# Minibinder mutations against a Clostridium HNH domain-containing protein

The target is an HNH domain-containing protein from Clostridium.

Target sequence: MSYKHCVNCGSTRLLQKHHVIHRSECGALIHCKKNLVYLCRKCHTEETYAVHQKNGHELDIKLKLEFQNWLESVFTEDRYTLDEIRKKLDISKDAARSLSKLMDIDRGAYCREDIIRTAMGGKIIDLEEIK

Starting binder sequence: MSNLELIVKAISYAAGADDEFFIVGYYQMQRLARKLKKKGGLSKKELKYIDEYLELVKAFKKALKAGDKKEMRKVKREARKLLRKYKKALKAEQ

Backbone model:
């Protein structure tokens, strides 16, 4: 019995793993479970709307926005220590350290908006990008 | 896109979301508000709409933190009332 489904169309067939935030965008998240989704082969690579195809920008933004919304839901305070960030993202200590190199620290903690922007690869999706 | 259209879009984005995602509209509205205030040209009416929504989501954040589900439901109902009000205002301007 499988609970895995394509997050775009609901298919259970030919599921492939997809990292929403790529290693090149934020390598600290490569093992973050929320950063991993399943897409069927059609939605992942094959169809013109597939996330890796030229017309895949809409799906890519949809997935990134869903990840951003999750970040917004778990980071509800103004500031977090690195250990708090590590625990909420469920990443290794080494990954958290690499993330910290991309952010400014202030009195032992990191600002919420900076955490989310960095986890998004440097760019927060705002309303003007949403259809 | 007009200021009022963007305000309505921000509230609609979070409308109907479950409790944890309801506050996503707060952060998008907060970002929008900063942009529009920096740009200038917000009417008194538009500023009032932004402030009304932000106050409701601030109350929601407080209720969520306290585990007060009754208050959370009340705030969500008020936000839906605001959305209907702002949609009517948008339609009247078109």
């Amino acid at each position: 019995m499988s609970y895995k489904h394509c997050v775009n169309c609901g298919s259970t067939r030919l599921l492939q793993k997809h990292h929403v935030i790529h290693r090149s965008e934020c390598g600290a998240l490569i093992h973050c479970k929320k950063n991993l989704v399943y897409l069927c082969r059609k939605c992942h690579t094959e169809e013109t709307y597939a996330v890796h195809q030229k017309n895949g920008h809409e799906l890519d933004i949809k997935l990134k926005l869903e990840f951003q919304n999750w970040l917004e839901s778990v980071f509800t305070e103004d500031r977090y220590t690195l250990d708090e960030i590590r625990k909420k993202l469920d990443i290794s200590k080494d990954a958290a350290r690499s993330l910290s190199k991309l952010m400014d620290i202030d009195r032992g903690a990191y600002c919420r908006e900076d955490i989310i922007r960095t986890a998004m690869g440097g760019k927060i999706i705002d309303l003007e990008e949403i259809k | 896109m007009s200021n009022l259209e963007l305000i309505v879009k921000a509230i609609s984005y979070a409308a109907g979301a479950d409790d944890e995602f309801f506050i996503v509209g707060y952060y998008q509205m907060q970002r929008l508000a900063r942009k529009l205030k920096k740009k200038g040209g917000l009417s008194k009416k538009e500023l009032k709409y932004i402030d009304e929504y932000l106050e409701l989501v601030k109350a929601f954040k407080k209720a969520l933190k306290a585990g007060d589900k009754k208050e959370m439901r009340k705030v969500k109902r008020e936000a839906r009332k605001l959305l209907r009000k702002y949609k009517k205002a948008l339609k009247a301007e078109q």

All structures and binding outcomes here are computed predictions, and none has been measured.

## The first two helices

How does the binder fare with K9L in helix 1, Q28R in helix 2 and Y53F in helix 3? The trio is predicted to strengthen binding and becomes the baseline. L9 trades lysine's hydrogen bonds to the backbone of target L127 and I130 for nonpolar packing against L127. R28 gives up glutamine's contacts with target I125 and L127, instead hydrogen-bonding to N69 and pairing with acidic E72. Position 53 has no steady contact either way. Both exchanges make chemical sense, but no single mutation can take the credit.

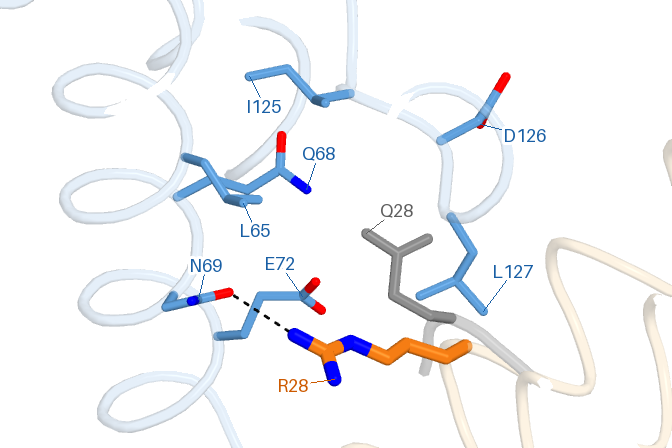
Q28R near target N69, E72 and L127, with the old side chain gray, the new one orange and target residues blue. In every panel, a dashed line is a polar contact in that particular model; the text counts only contacts that most of the models share.

What does L6F do in helix 1? It ranks worse and is dropped. Leucine and phenylalanine both rest against target E128, so the contacts leave the decline unexplained.

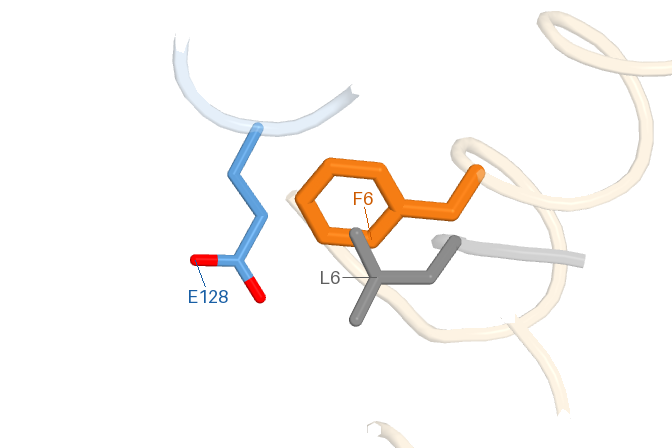
L6F beside target E128.

How does F21Y, which adds a hydroxyl in helix 2, compare? It is expected to hurt, so F21 stays. Both rings lie against target N69 and S73, but binder Y27 loses its hydrogen bond to D78, and R28 its salt bridge to E72. The hydroxyl may shift the helix without gaining a partner.

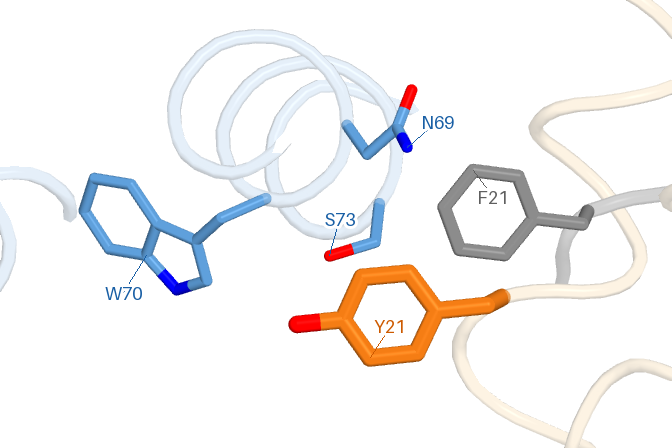
F21Y with target N69, W70 and S73.

What follows from A10I in helix 1? The ranking is essentially unchanged, and A10 is retained. Either side chain only grazes target L127. Binder E20 gains contact with S73 while the R28 bridge to E72 disappears, suggesting that losing this bridge need not be costly.

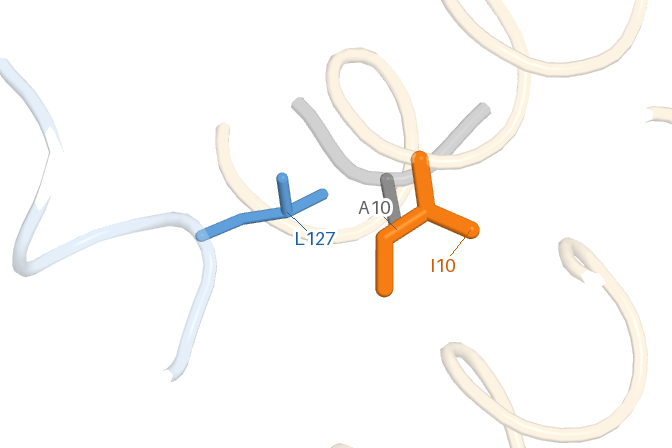
A10I near target L127.

## Helix 3

What is the effect of Y49R? It is predicted to bind better and joins the baseline. Neither residue steadily touches the target, so contacts offer no explanation. Added positive charge might suit this acid-rich site from a distance, but that is conjecture.

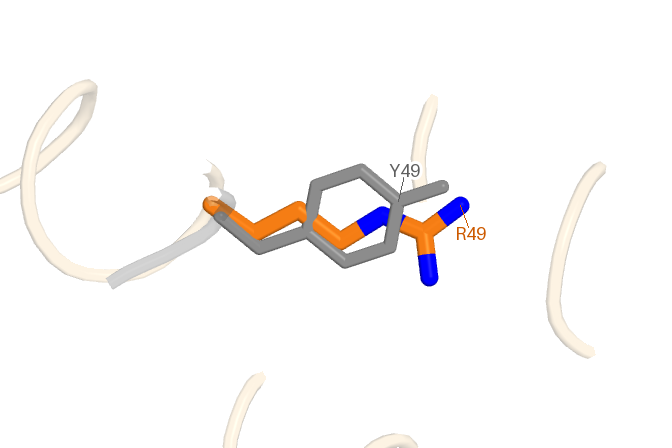
Y49R, with no target residue close enough to draw.

## The central face

What happens when L9Y in helix 1 accompanies F21H and R28D in helix 2? The design ranks far worse, with no reliable bound arrangement, and is discarded. In the baseline, L9 packs against target L127, F21 covers N69 and S73, and R28 hydrogen-bonds to N69. Aspartate near acidic E72 could be repelled, though this round cannot separate that from the other changes.

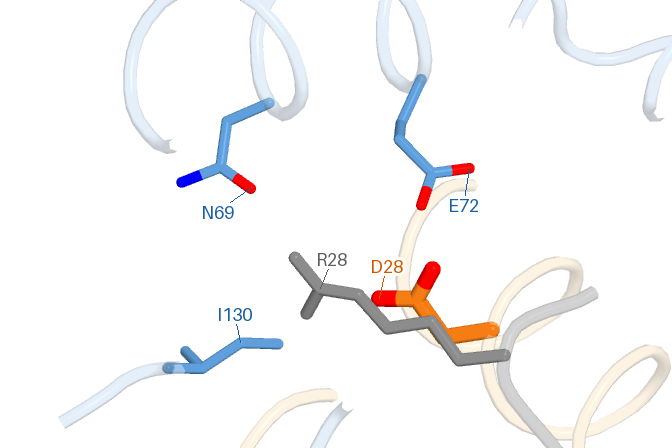
R28D laid onto the baseline's pose, near target N69, E72 and I130.

How does R31K, midway along helix 2, turn out? It is predicted to weaken binding greatly and is rejected. R31 bridges target E72 and E113 and lies against I124, despite the like charge of nearby R112. The lysine variant cannot be placed with confidence. Charge alone seems insufficient: arginine's longer reach and broad guanidinium group probably let it engage both acids.

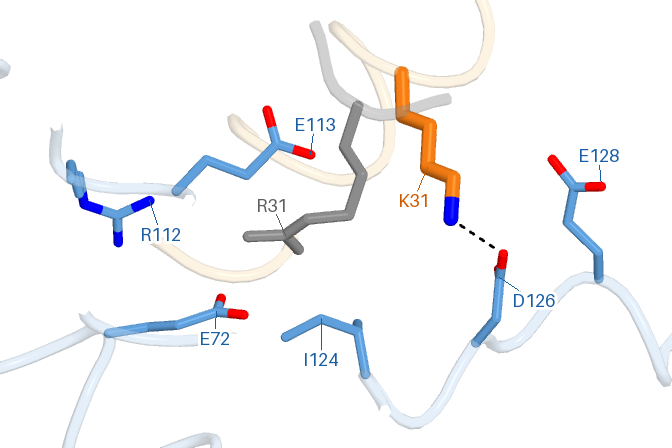
R31K among target E72, R112, E113 and I124.

Where do Y27L, L32I and K35L, all in helix 2, leave the design? Predicted binding is much worse, so the baseline stands. Y27 normally rests on target T76 and R112 and hydrogen-bonds to the T76–D78 loop. L32 skims L127, while K35 pairs with D126 and E128. The variant's placement is uncertain, but leucine side chains can supply neither the hydrogen bonds nor the charge, a plausible cost of the combination.

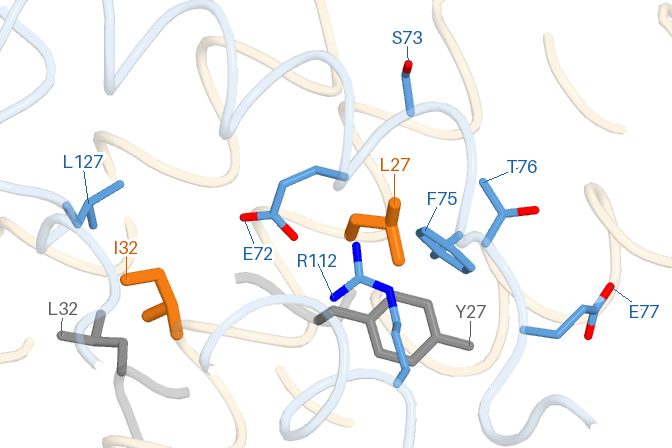
Y27L and L32I laid onto the baseline's pose, near target T76, E77, R112 and L127.

What about L6K in helix 1 with F21S and R34E in helix 2? Together they are expected to hurt and are set aside. K6 packs against target E128, which leucine only brushed. However, little S21 loses the ring's contacts with N69 and S73, and E34 loses arginine's salt bridge to E113, whose charge it now shares. Binder L9 and Y13 also slip off the target's nonpolar patch. Any of these losses could contribute.

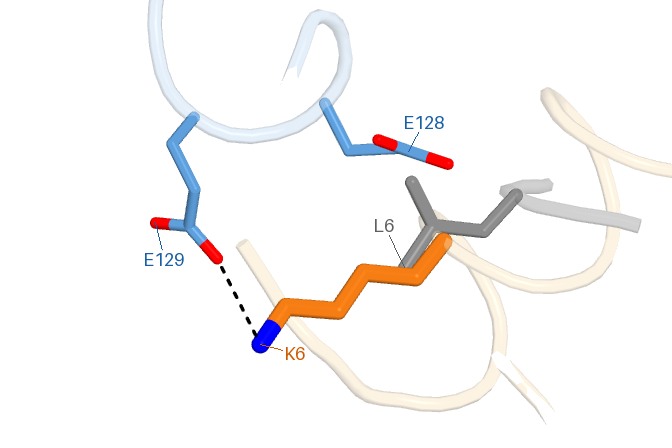
L6K beside target E128 and E129.

How do L9V and Y13F in helix 1 combine with R28W in helix 2? They rank far worse and are not kept. Baseline L9 and Y13 both cover target L127, Y13 also reaches I130, and R28 hydrogen-bonds to N69. Valine is shorter, phenylalanine lacks the hydroxyl, and tryptophan puts uncharged bulk in a polar spot. With no trustworthy model of the complex, the cause stays open.

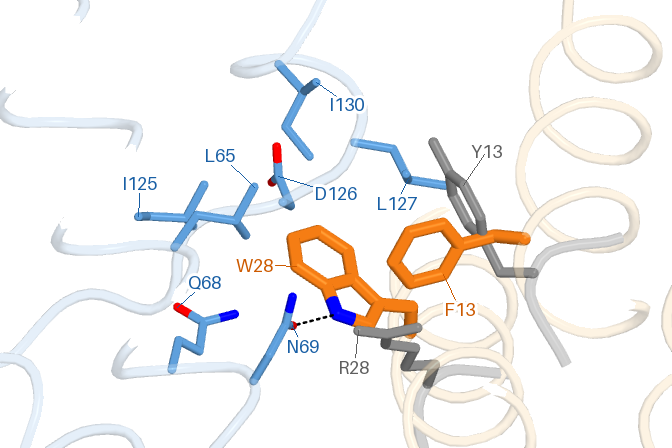
R28W and Y13F near target N69, L127 and I130.

## Helix 2 and its neighbors

What comes of exchanging isomers with I23L in helix 2? It is predicted to weaken binding, so I23 remains. Isoleucine touches target T76, whereas leucine makes no lasting contact. Branching close to the backbone may be what brings a methyl group within reach.

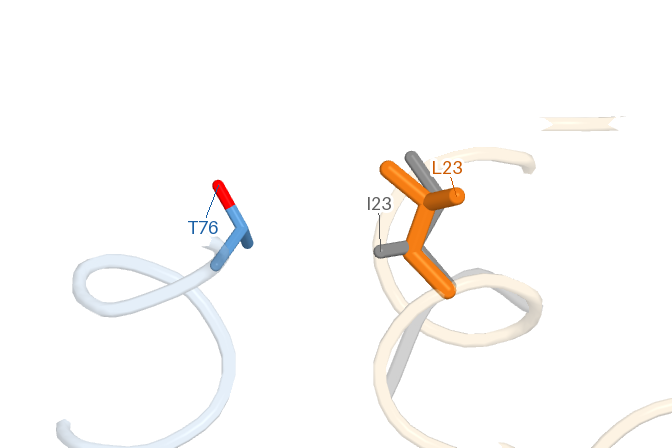
I23L beside target T76.

How does Y13F in helix 1 fare with I23F and V24L in helix 2? The set ranks much worse and is abandoned, with no dependable binding arrangement. The original side chains pack against the target: Y13 on L127 and I130, I23 on T76, and V24 on E72. Enlarging two adjacent residues may crowd the interface, although Y13F, never tested alone, could also be responsible.

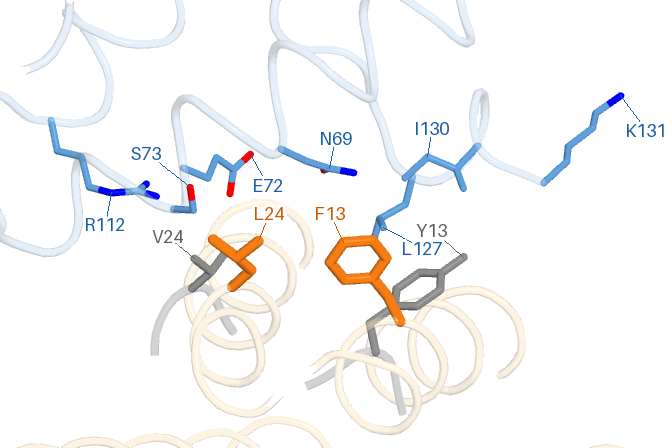
V24L and Y13F near target E72, S73, L127 and I130.

What results from F21W and R31K in helix 2 plus K61N in helix 3? A large drop in binding is predicted, and all three are discarded. The variant has no convincing placement. It alters the ring over target N69 and S73, the arginine between E72 and E113, and the lysine that pairs with E77 and hydrogen-bonds to the T76 backbone. R31K alone already ranks far worse, so little can be learned about the other two.

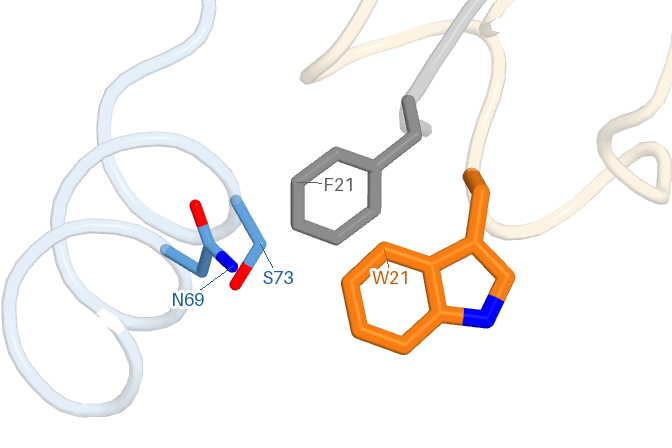
F21W laid onto the baseline's pose, beside target N69 and S73.

What do the aromatic mutations Y13W in helix 1 and V24W and R31Y in helix 2 bring? This design is predicted to bind far worse and goes no further. Its position on the target is unresolved. Tryptophan may be too large where Y13 meets target L127 and I130 or where V24 meets E72, and tyrosine cannot reproduce R31's salt bridges.

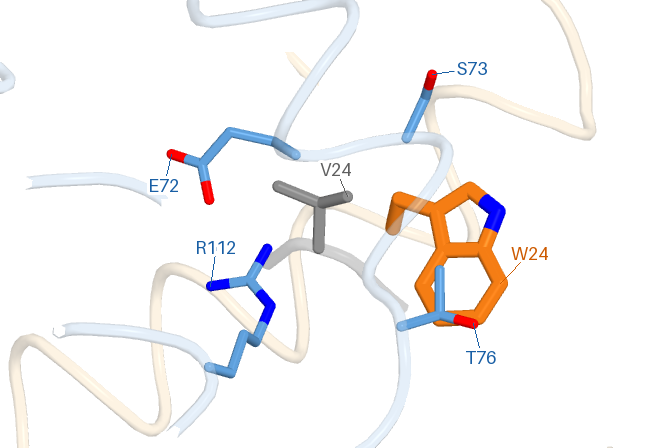
V24W laid onto the baseline's pose, near target E72, S73, T76 and R112.

How does R31N compare in helix 2? It ranks far worse, leaving the baseline intact. Again the complex cannot be modelled reliably. Short, neutral asparagine is unlikely to span target E72 and E113. Alongside the lysine result, this suggests that the site needs both arginine's charge and its shape.

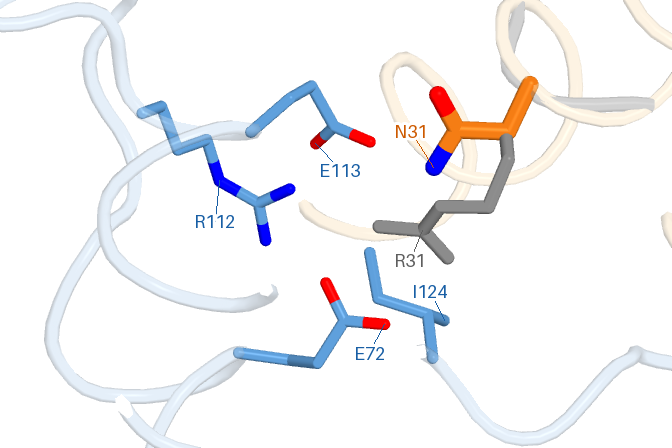
R31N laid onto the baseline's pose, among target E72, R112, E113 and I124.

What does L32F do one position along helix 2? It is expected to hurt badly and is dropped. Leucine only just reaches target L127, and phenylalanine holds no steady contact. Binder F21 also loses S73, R34 its bridge to E113, and K61 its hydrogen bond to T76. Such scattered losses suggest that the ring disturbs how the helices sit.

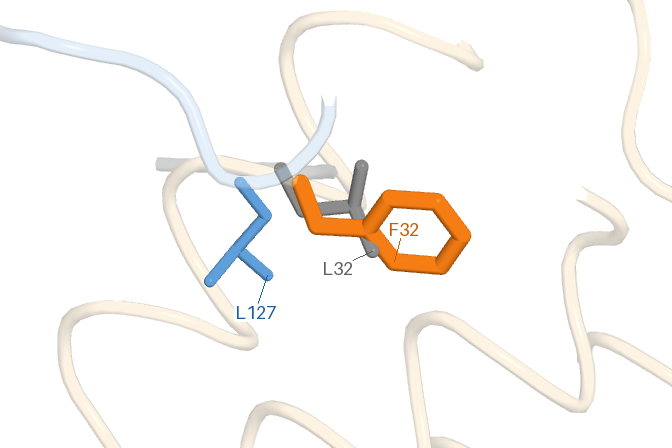
L32F near target L127.

## The edges of the interface

How does M1I play out at the binder's N-terminus? It ranks worse, so methionine stays. A glancing contact with target E128 becomes one with K131. Binder F21 loses N69, and K61 lets go of T76 and E77, but the local change does not explain these distant effects.

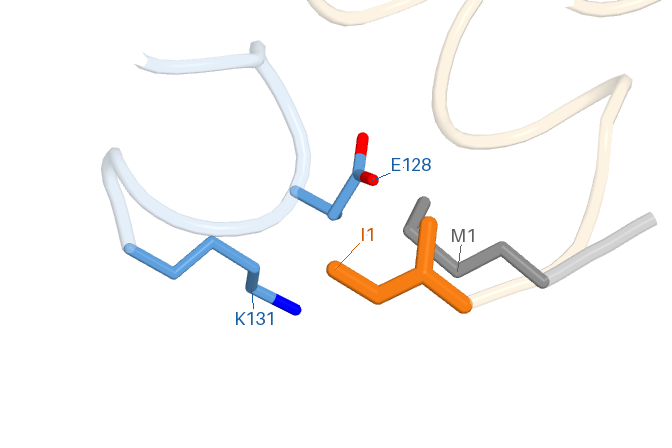
M1I near target E128 and K131.

What is the outcome of E20I, near the start of helix 2? It is predicted to bind far better and becomes the baseline. Glutamate has no steady target contact, whereas isoleucine packs against S73, even as binder I23 loses T76. The gain probably reflects added packing, perhaps helped by removing a negative charge near an acidic surface.

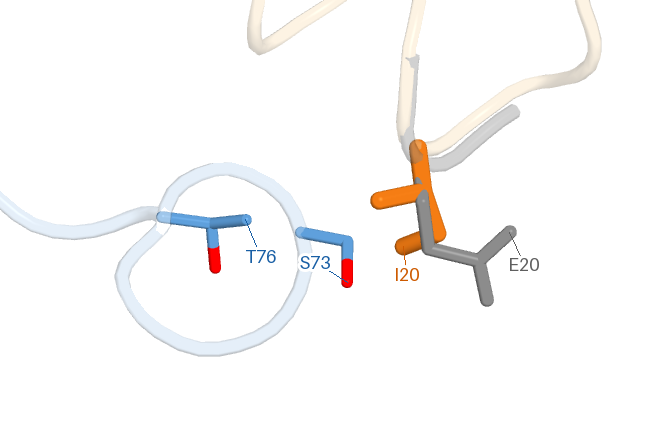
E20I with target S73 and T76.

## What this target wants

The best design carries K9L, E20I, Q28R, Y49R and Y53F. It ranks far better than the start, and its interface is predicted with confidence.

Final binder sequence: MSNLELIVLAISYAAGADDIFFIVGYYRMQRLARKLKKKGGLSKKELKRIDEFLELVKAFKKALKAGDKKEMRKVKREARKLLRKYKKALKAEQ

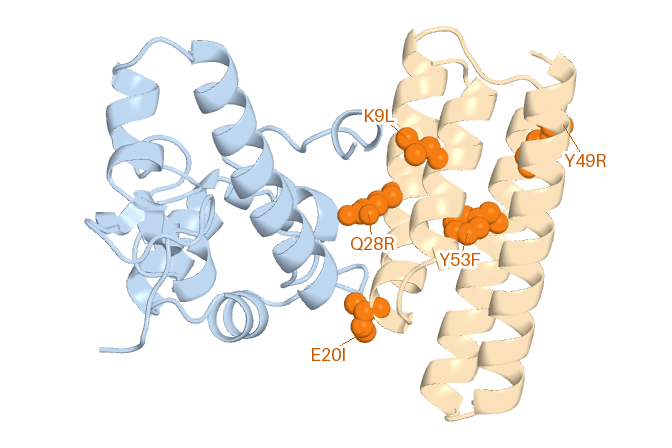
The whole final complex, with the target pale blue, the binder pale orange and side chains that differ from the start as orange spheres.

The predictions favor positive side chains facing the target's acids. The clearest case is binder R31, between E72 and E113. Around it, R28 engages target N69 and E72, R34 meets E113, K35 meets D126 and E128, and K61 meets E77, though their separate contributions are untested.

They also favor closely fitted packing: binder I20 and F21 over target S73 and N69, compact V24 against E72, and L9 and Y13 on the L127–I130 patch. Y27 supplies both a ring and a hydrogen bond at the T76–D78 loop. Away from the interface, arginine is preferred to tyrosine at binder position 49.

The predictions argue against replacing R31, even with lysine, putting phenylalanine at 6 or 32, or adding a hydroxyl to F21. Even the mild M1I and I23L are disfavored. Acids at 28 or 34 and extra bulk at 24 also look unfavorable, but that evidence comes only from combined mutations.